Mutations of a nanobody directed against a Pantoea FaeA-like protein

The target is the FaeA-like protein from Pantoea: MKNLAYKIQCEAKWNQLQETEKKPKMKDVMMCLIKRQAEGIMTRDVADECDMSIYAARNWLLKLENNGLLKKEPGRKSCKWFIL

The starting nanobody, numbered sequentially along its chain, is: EVQLVESGGGVVQPGGSLRLSCAASGFTFRDYDIAWYRQAAGIERELIASINPRGKPYYVDSVKGRFTISRDNSENTMYLQMNSLRAEDTGLYYCARFDDDRGDTLYWGQGTLVTVSS

Structure prediction before any mutation:
């Protein structure tokens, strides 16, 4: 239920972002986030699951946060990203 | 203390080549993904290439096929071989190390200047 509503909201936001000619990697990152929405996800996990460098994963996650789709909640030993 | 020191920048004609080096110290180099960023005047730093601990490289589309990233773990050094240089490659080149365990901060070097001029 929350997954479907979030997915619809994200598709609208992601369509707006596509005007910058960003590649389909954004969809891959979104799938990682949705899969782990309850527990959050680390940047390293996104990089590994989406087969991209950790620097590219960081850039995507920061872009999504900047557009209001994610937040970062740092822990003592790790920083996790959560869907808003 | 984490240190990253870039070198090898210079002035080159379009179509030319340069090789940049990033000497690392203050951490276990072989365990980290290391990256090259560049900054043109008036623009934010942009990721251009990175290499993981096992040596797998990643490139952005604008440099793919022209730039080659590599690492030598025995020398704690990362390299960027730049071929077929263009005027738009002009900028300050930084190496960076990511720390995903402490809030996704980046450690930067001082940069080395690459000027591609006709």
């Amino acid at each position: 239920m929350k997954n479907l509503a979030y997915k619809i909201q994200c598709e609208a936001k992601w369509n707006q972002l596509q005007e910058t000619e960003k590649k389909p990697k954004m969809k891959d990152v979104m799938m990682c986030l949705i899969k782990r929405q309850a527990e959050g996800i680390m940047t390293r996990d996104v990089a590994d699951e989406c087969d991209m460098s950790i620097y590219a994963a960081r850039n995507w996650l920061l872009k999504l946060e900047n557009n209001g789709l994610l937040k970062k909640e740092p822990g003592r030993k790790s920083c996790k990203w959560f869907i808003l | 203390e984490v240190q990253l020191v870039e070198s090898g920048g210079g002035v080159v004609q379009p179509g030319g080549s340069l090789r940049l080096s990033c000497a690392a110290s203050g951490f276990t180099f072989r365990d980290y993904d290391i990256a090259w960023y560049r900054q043109a005047a008036g623009i934010e730093r942009e990721l251009i290439a990175s290499i993981n601990p096992r040596g797998k490289p990643y490139y952005v589309d604008s440099v793919k096929g022209r730039f080659t990233i590599s690492r030598d773990n025995s020398e704690n050094t990362m390299y960027l071989q730049m071929n077929s240089l263009r005027a738009e490659d002009t900028g300050l080149y930084y190496c960076a190390r990511f720390d995903d365990d402490r809030g996704d901060t980046l450690y930067w070097g001082q940069g080395t200047l690459v000027t591609v001029s006709s």

All structures and outcomes described here are computed predictions, and none has been measured experimentally.

The first mutant carries F98D in CDR3. Binder Phe98 rests against target Thr43, Ile54 and Arg58, and its backbone forms a hydrogen bond with target Tyr55. The mutation is predicted to loosen the nanobody's hold on the target. No reliable bound arrangement emerges, probably because a short, charged aspartate cannot replace the packing surface of the ring. The starting design remains the current lead.

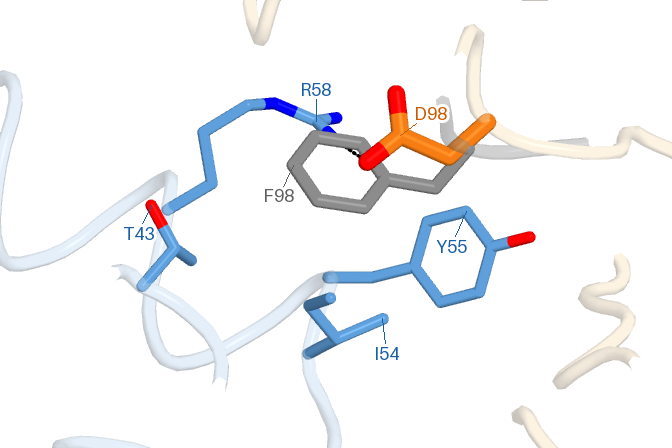
F98D is shown with the old side chain in gray, the new one in orange, and target Thr43, Ile54, Tyr55 and Arg58 in blue. Here and below, any dashes link polar atoms that lie close in one sampled model; only those that persist from model to model count as bonds in the text.

D33M alters CDR1, where binder Asp33 forms a salt bridge with target Arg44, lies against Ile54 and Tyr55, and hydrogen-bonds to Tyr55 through its backbone. Next to the current lead, this mutant is predicted to bind far worse. It cannot be placed on the target with confidence. Methionine has no charge to offer Arg44, and its length may also crowd the site.

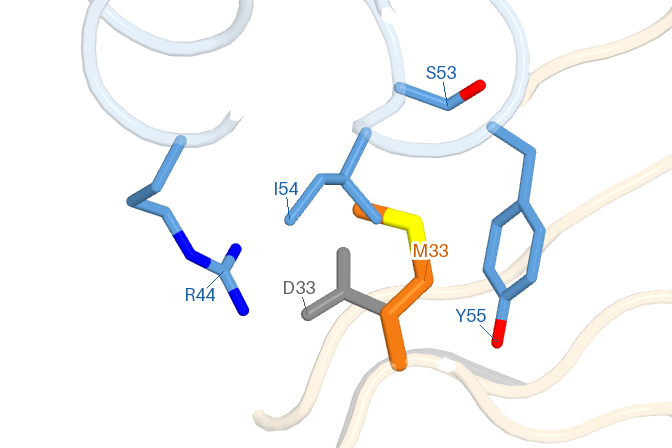
D33M is laid onto the earlier design's pose, beside target Arg44, Ser53, Ile54 and Tyr55.

D101A shortens a CDR3 aspartate that only grazes Lys77 and Ser78 in a target loop. The computed outcome is positive for binding, and the mutant becomes the current lead. Binder Ala101 makes a backbone-to-backbone hydrogen bond with target Gly75, binder Asp100 makes another with Cys79, and binder Asp104 gains contact with Leu62 and Lys72. Removing a poorly paired carboxylate plausibly lets the two loops lie together and pair their main chains.

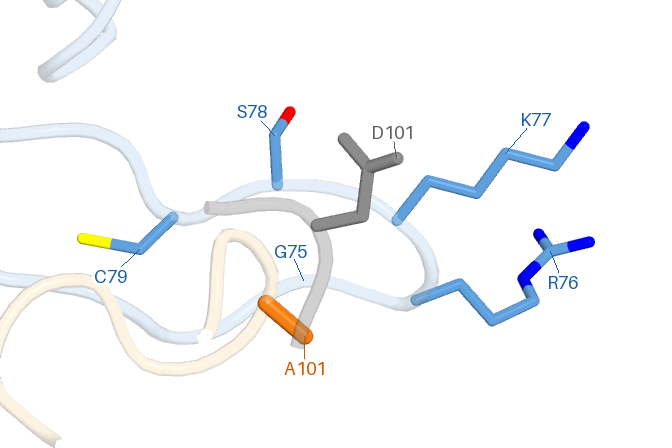
D101A is shown with the target loop from Gly75 to Cys79.

F98R replaces the binder ring that now contacts target Thr43, Ile54, Tyr55 and Arg58. Predicted affinity turns out much lower, and the mutant has no dependable pose. Arginine is large, but it would bring a positive charge close to target Arg58 and nonpolar Ile54. Together with F98D, this suggests that the site disfavors charge of either sign.

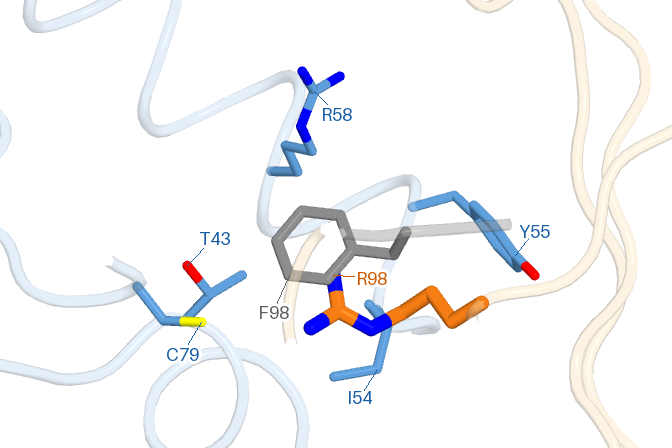
F98R is shown with target Thr43, Ile54, Tyr55, Arg58 and Cys79.

D33N converts the binder aspartate that pairs with target Arg44 into an amide of similar shape. Modelled binding is diminished. Asn33 keeps the contacts with target Ile54 and Tyr55, including the backbone hydrogen bond, but the salt bridge disappears. Elsewhere, binder Asp100 loses its bond to Cys79, and binder Tyr58 trades Met52 for Ala56. The charge at position 33 therefore appears to matter in itself, while the larger loss with methionine hints that shape matters too.

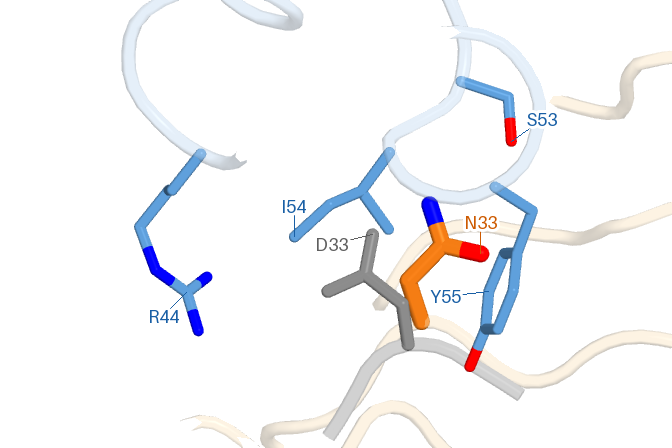
D33N is shown with target Arg44, Ser53, Ile54 and Tyr55.

The next mutant combines I34M and A35M in CDR1. Binder Ile34 only brushes target Tyr55, whereas Ala35 sits against it. The predicted hold on the target is looser. Met34 makes no consistent contact, and Met35 meets target Ile54 instead of Tyr55. Binder Asp33 also loses its packing and hydrogen bond with Tyr55. New contacts, including a bond from the backbone of binder Asp31 to Arg44, apparently do not compensate. This mutant alone cannot separate the effects of the two mutations.

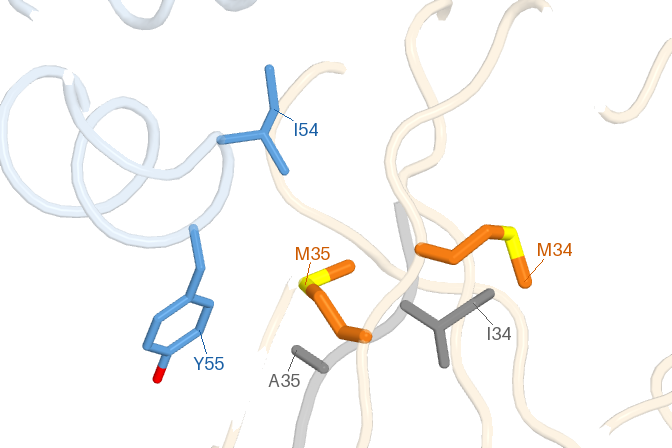
I34M and A35M are shown with target Ile54 and Tyr55.

Y58V changes a CDR2 tyrosine that lies across target Met52 and Ser53. Compared with the current lead, the mutant is expected to bind worse. Val58 scarcely reaches Ser53 and leaves Met52 altogether, although binder Asp104 picks up a contact with target Trp81. A short, branched side chain probably cannot span the surface that the ring covers.

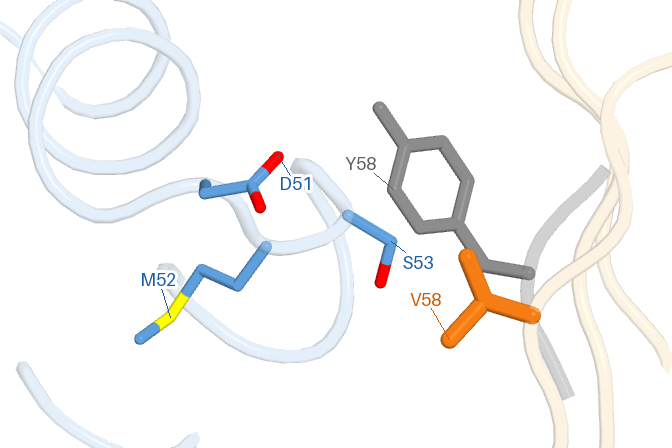
Y58V is shown with target Asp51, Met52 and Ser53.

A35M is then made alone, enlarging the binder alanine that touches target Tyr55. The computed outcome is negative for binding. Met35 again meets Ile54, binder Asp33 again lets go of Tyr55, and binder Leu47 parts from Ala56, as it does in the double mutant. Added polar contacts, among them a salt bridge from binder Arg54 to target Asp48, do not offset this. A35M is thus sufficient for the disturbance, most likely because alanine leaves room that Tyr55 needs.

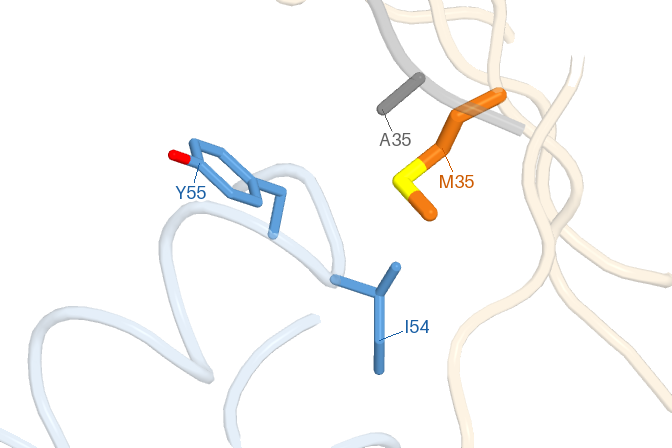
A35M is shown with target Ile54 and Tyr55.

R102Y replaces a CDR3 arginine in marginal contact with target Lys72 and Cys79. Predicted affinity turns out lower. Tyr102 only skims Cys79, and the rest of the interface is unchanged, so the contacts do not explain the result.

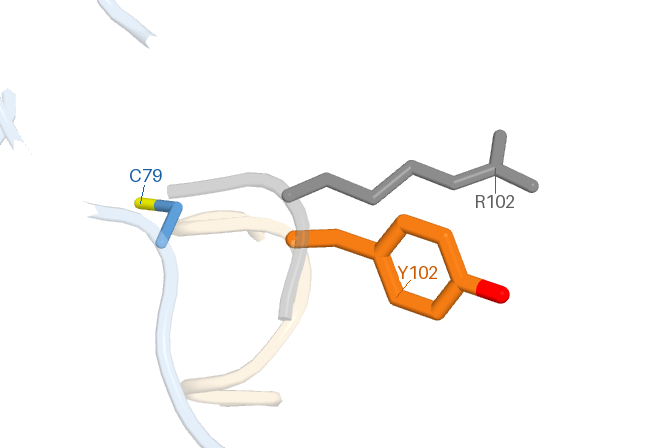
R102Y is shown with target Cys79.

L106Q places an amide where a CDR3 leucine leans on target Tyr55 and Arg58. Binding is predicted to be diminished. Gln106 holds no lasting contact with the target, and packing is also lost between binder Asp33 and Tyr55, binder Leu47 and Ala56, and binder Asp104 and Leu62. A polar side chain seems a poor substitute for leucine beside the tyrosine ring and the aliphatic part of the arginine.

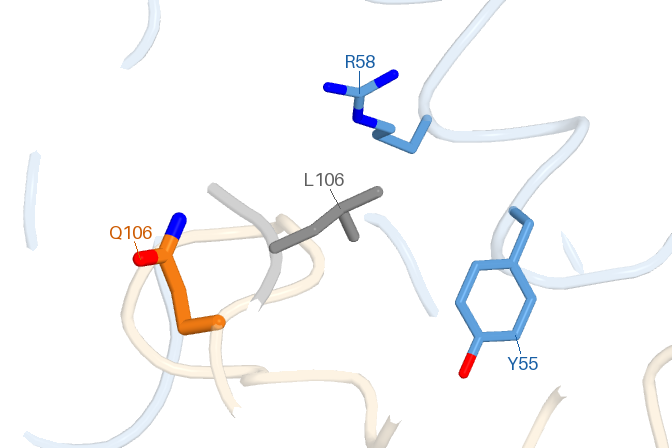
L106Q is shown with target Tyr55 and Arg58.

D33I and A101Y are introduced together. In the current lead, binder Asp33 pairs with target Arg44 and contacts Ile54 and Tyr55, while the backbone of binder Ala101 bonds to that of Gly75. The modelled hold becomes far looser, and no trustworthy pose is obtained. Loss of the acidic group would fit the other mutations at position 33, but the bulky tyrosine may contribute as well, and their shares are unknown.

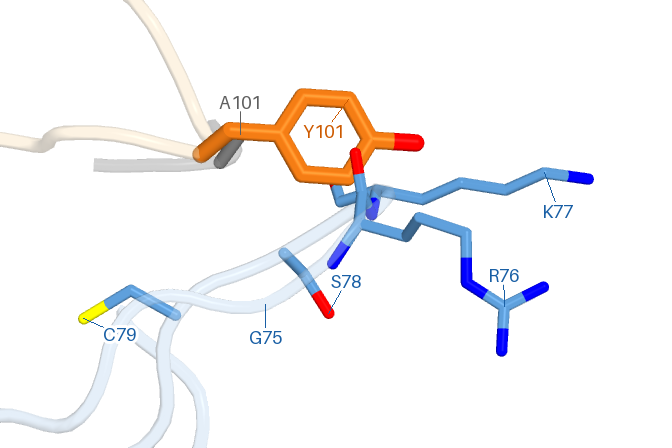
A101Y is shown with the mutant laid onto the earlier design's pose, beside target Gly75 to Cys79.

F98L and D100N both alter CDR3. Binder Phe98 contacts target Thr43, Ile54, Tyr55 and Arg58, and binder Asp100 shares a main-chain hydrogen bond with Cys79. Next to the current lead, the mutant is predicted to bind far worse. Its position on the target is uncertain. Leucine may fill the phenylalanine site incompletely, and asparagine removes a negative charge near target Arg44, but neither mutation is tested alone.

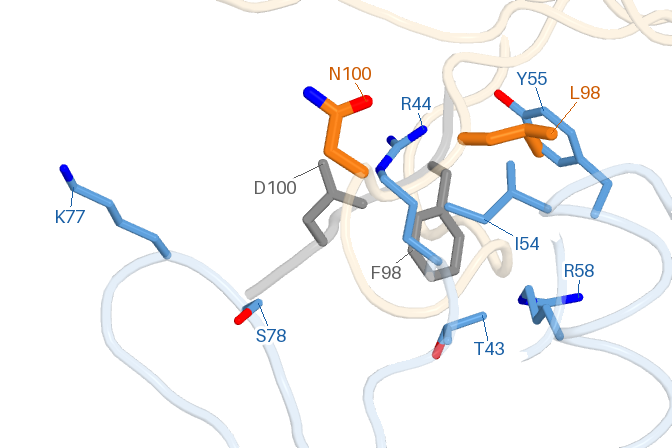
F98L and D100N are laid onto the earlier design's pose, with target residues including Thr43, Arg44, Ile54, Tyr55 and Arg58.

R97L replaces a CDR3 arginine that makes only glancing contact with target Tyr55. The computed outcome is positive for binding, and the current lead now carries R97L together with D101A. Leu97 touches Tyr55 just as lightly, but binder Asp100 gains a hydrogen bond to target Thr43. The benefit is therefore probably indirect, with leucine favoring a CDR3 conformation that presents its neighbors well.

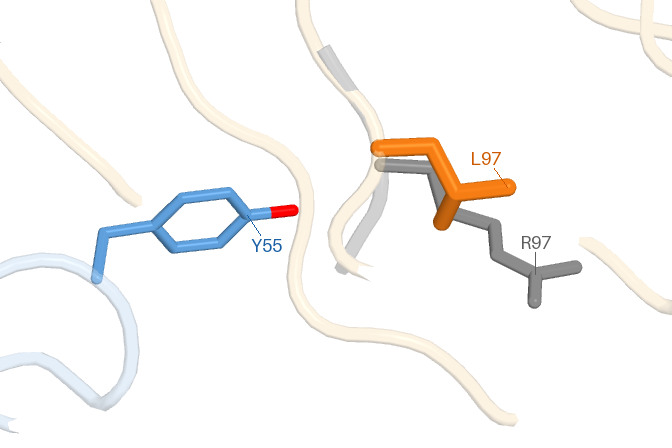
R97L is shown with target Tyr55.

L106F substitutes a ring for the binder leucine that packs against target Tyr55 and Arg58. Predicted affinity turns out much lower. Phe106 keeps both partners, and binder Asp104 even gains a salt bridge with Arg58 and contact with Cys79. However, binder Asp33 no longer packs against Tyr55, and the hydrogen bonds from binder Asp100 to Thr43 and from binder Ala101 to Gly75 are lost. The larger side chain appears to fit only at the expense of other parts of the interface.

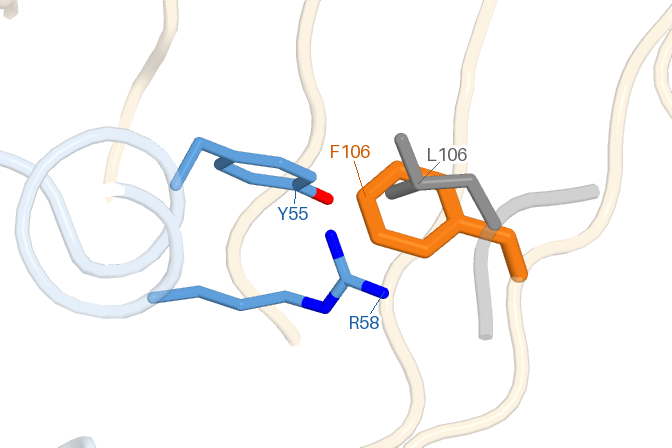
L106F is shown with target Tyr55 and Arg58.

L97F enlarges the binder leucine that lies at the edge of contact with target Tyr55. Modelled binding is diminished. Phe97 still hardly touches Tyr55. Binder Asp100 gains contacts with Ile54 and the backbone of Arg44, but the main-chain bonds to target Gly75 and Cys79 disappear, as does the packing of binder Asp104 against Leu62. Position 97 again seems to act through the shape of CDR3, which leucine suits better than either arginine or phenylalanine.

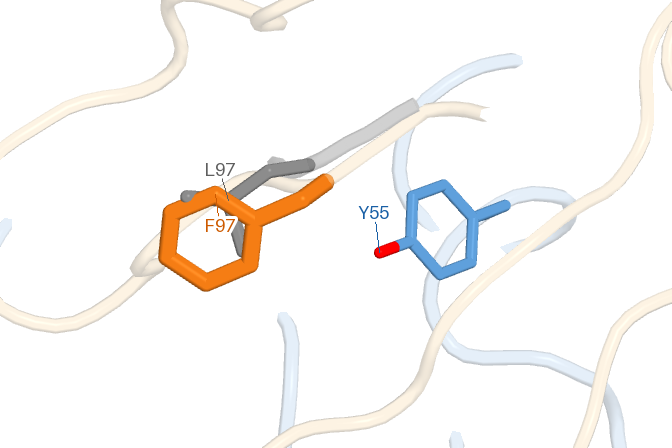
L97F is shown with target Tyr55.

D100E and A101S change adjacent CDR3 residues. Binder Asp100 hydrogen-bonds to target Thr43, touches Ser78 and pairs its backbone with that of Cys79. Binder Ala101 rests against Lys77 and forms main-chain bonds with Gly75 and Lys77. The predicted hold on the target is tighter, and both mutations are carried forward. Glu100 keeps the Cys79 bond and exchanges Thr43 and Ser78 for a salt bridge with Arg44 and packing against Ile54. Ser101 retains the Gly75 bond and the Lys77 packing, though not the bond to Lys77. The longer reach of glutamate is a plausible explanation, but the gain can be assigned only to the pair.

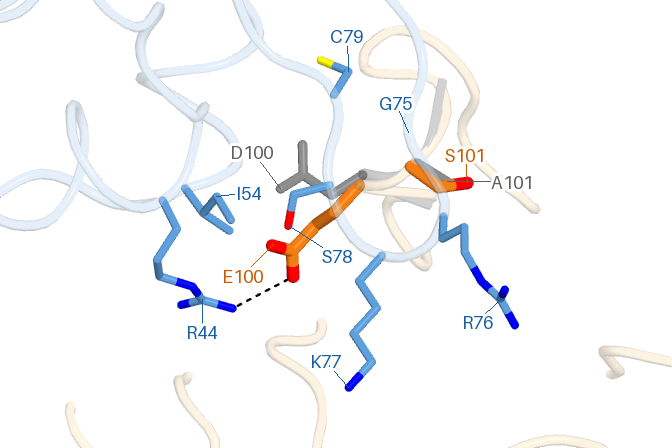
D100E and A101S are shown with target Arg44, Ile54 and the loop from Gly75 to Cys79.

The best design of the series differs from the start by R97L, D100E and D101S. It is predicted to bind far better than the starting nanobody, and its interface is modelled with confidence.

Its sequence is: EVQLVESGGGVVQPGGSLRLSCAASGFTFRDYDIAWYRQAAGIERELIASINPRGKPYYVDSVKGRFTISRDNSENTMYLQMNSLRAEDTGLYYCALFDESRGDTLYWGQGTLVTVSS

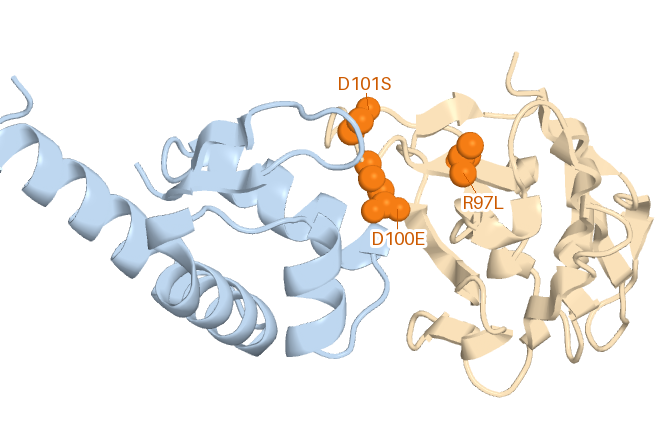
The whole final complex is shown with the target in pale blue, the binder in pale orange, and the side chains that differ from the start as orange spheres.

Taken together, the predictions favor a binder that closely surrounds Tyr55 on the target helix. Binder Ala35, Tyr37, Leu47, Ser50, Phe98 and Leu106 pack around this residue, while the backbones of Asp33, Ala96 and Phe98 hydrogen-bond to it. Among the side chains compared, the preference is for a small one at 35, phenylalanine at 98 and leucine at 106. Bulk at 35, charge at 98, and an amide or a ring at 106 are best avoided. In CDR2, tyrosine is favored over valine at 58 to cover target Met52 and Ser53, and binder Lys56, which is never varied, pairs with target Asp51.

The predictions also favor acidic side chains facing target Arg44, with aspartate at binder position 33 and, in the best design, glutamate at 100. Every mutant that neutralizes position 33 is predicted to bind more weakly. Toward the target loop from Gly75 to Cys79, the favored CDR3 pairs backbone with backbone, carrying a small, uncharged residue at 101 and leucine at 97, retaining Arg102, and bringing Asp104 into a salt bridge with target Lys72. Larger side chains that add a contact while disturbing this pairing or the fit around Tyr55 are disfavored.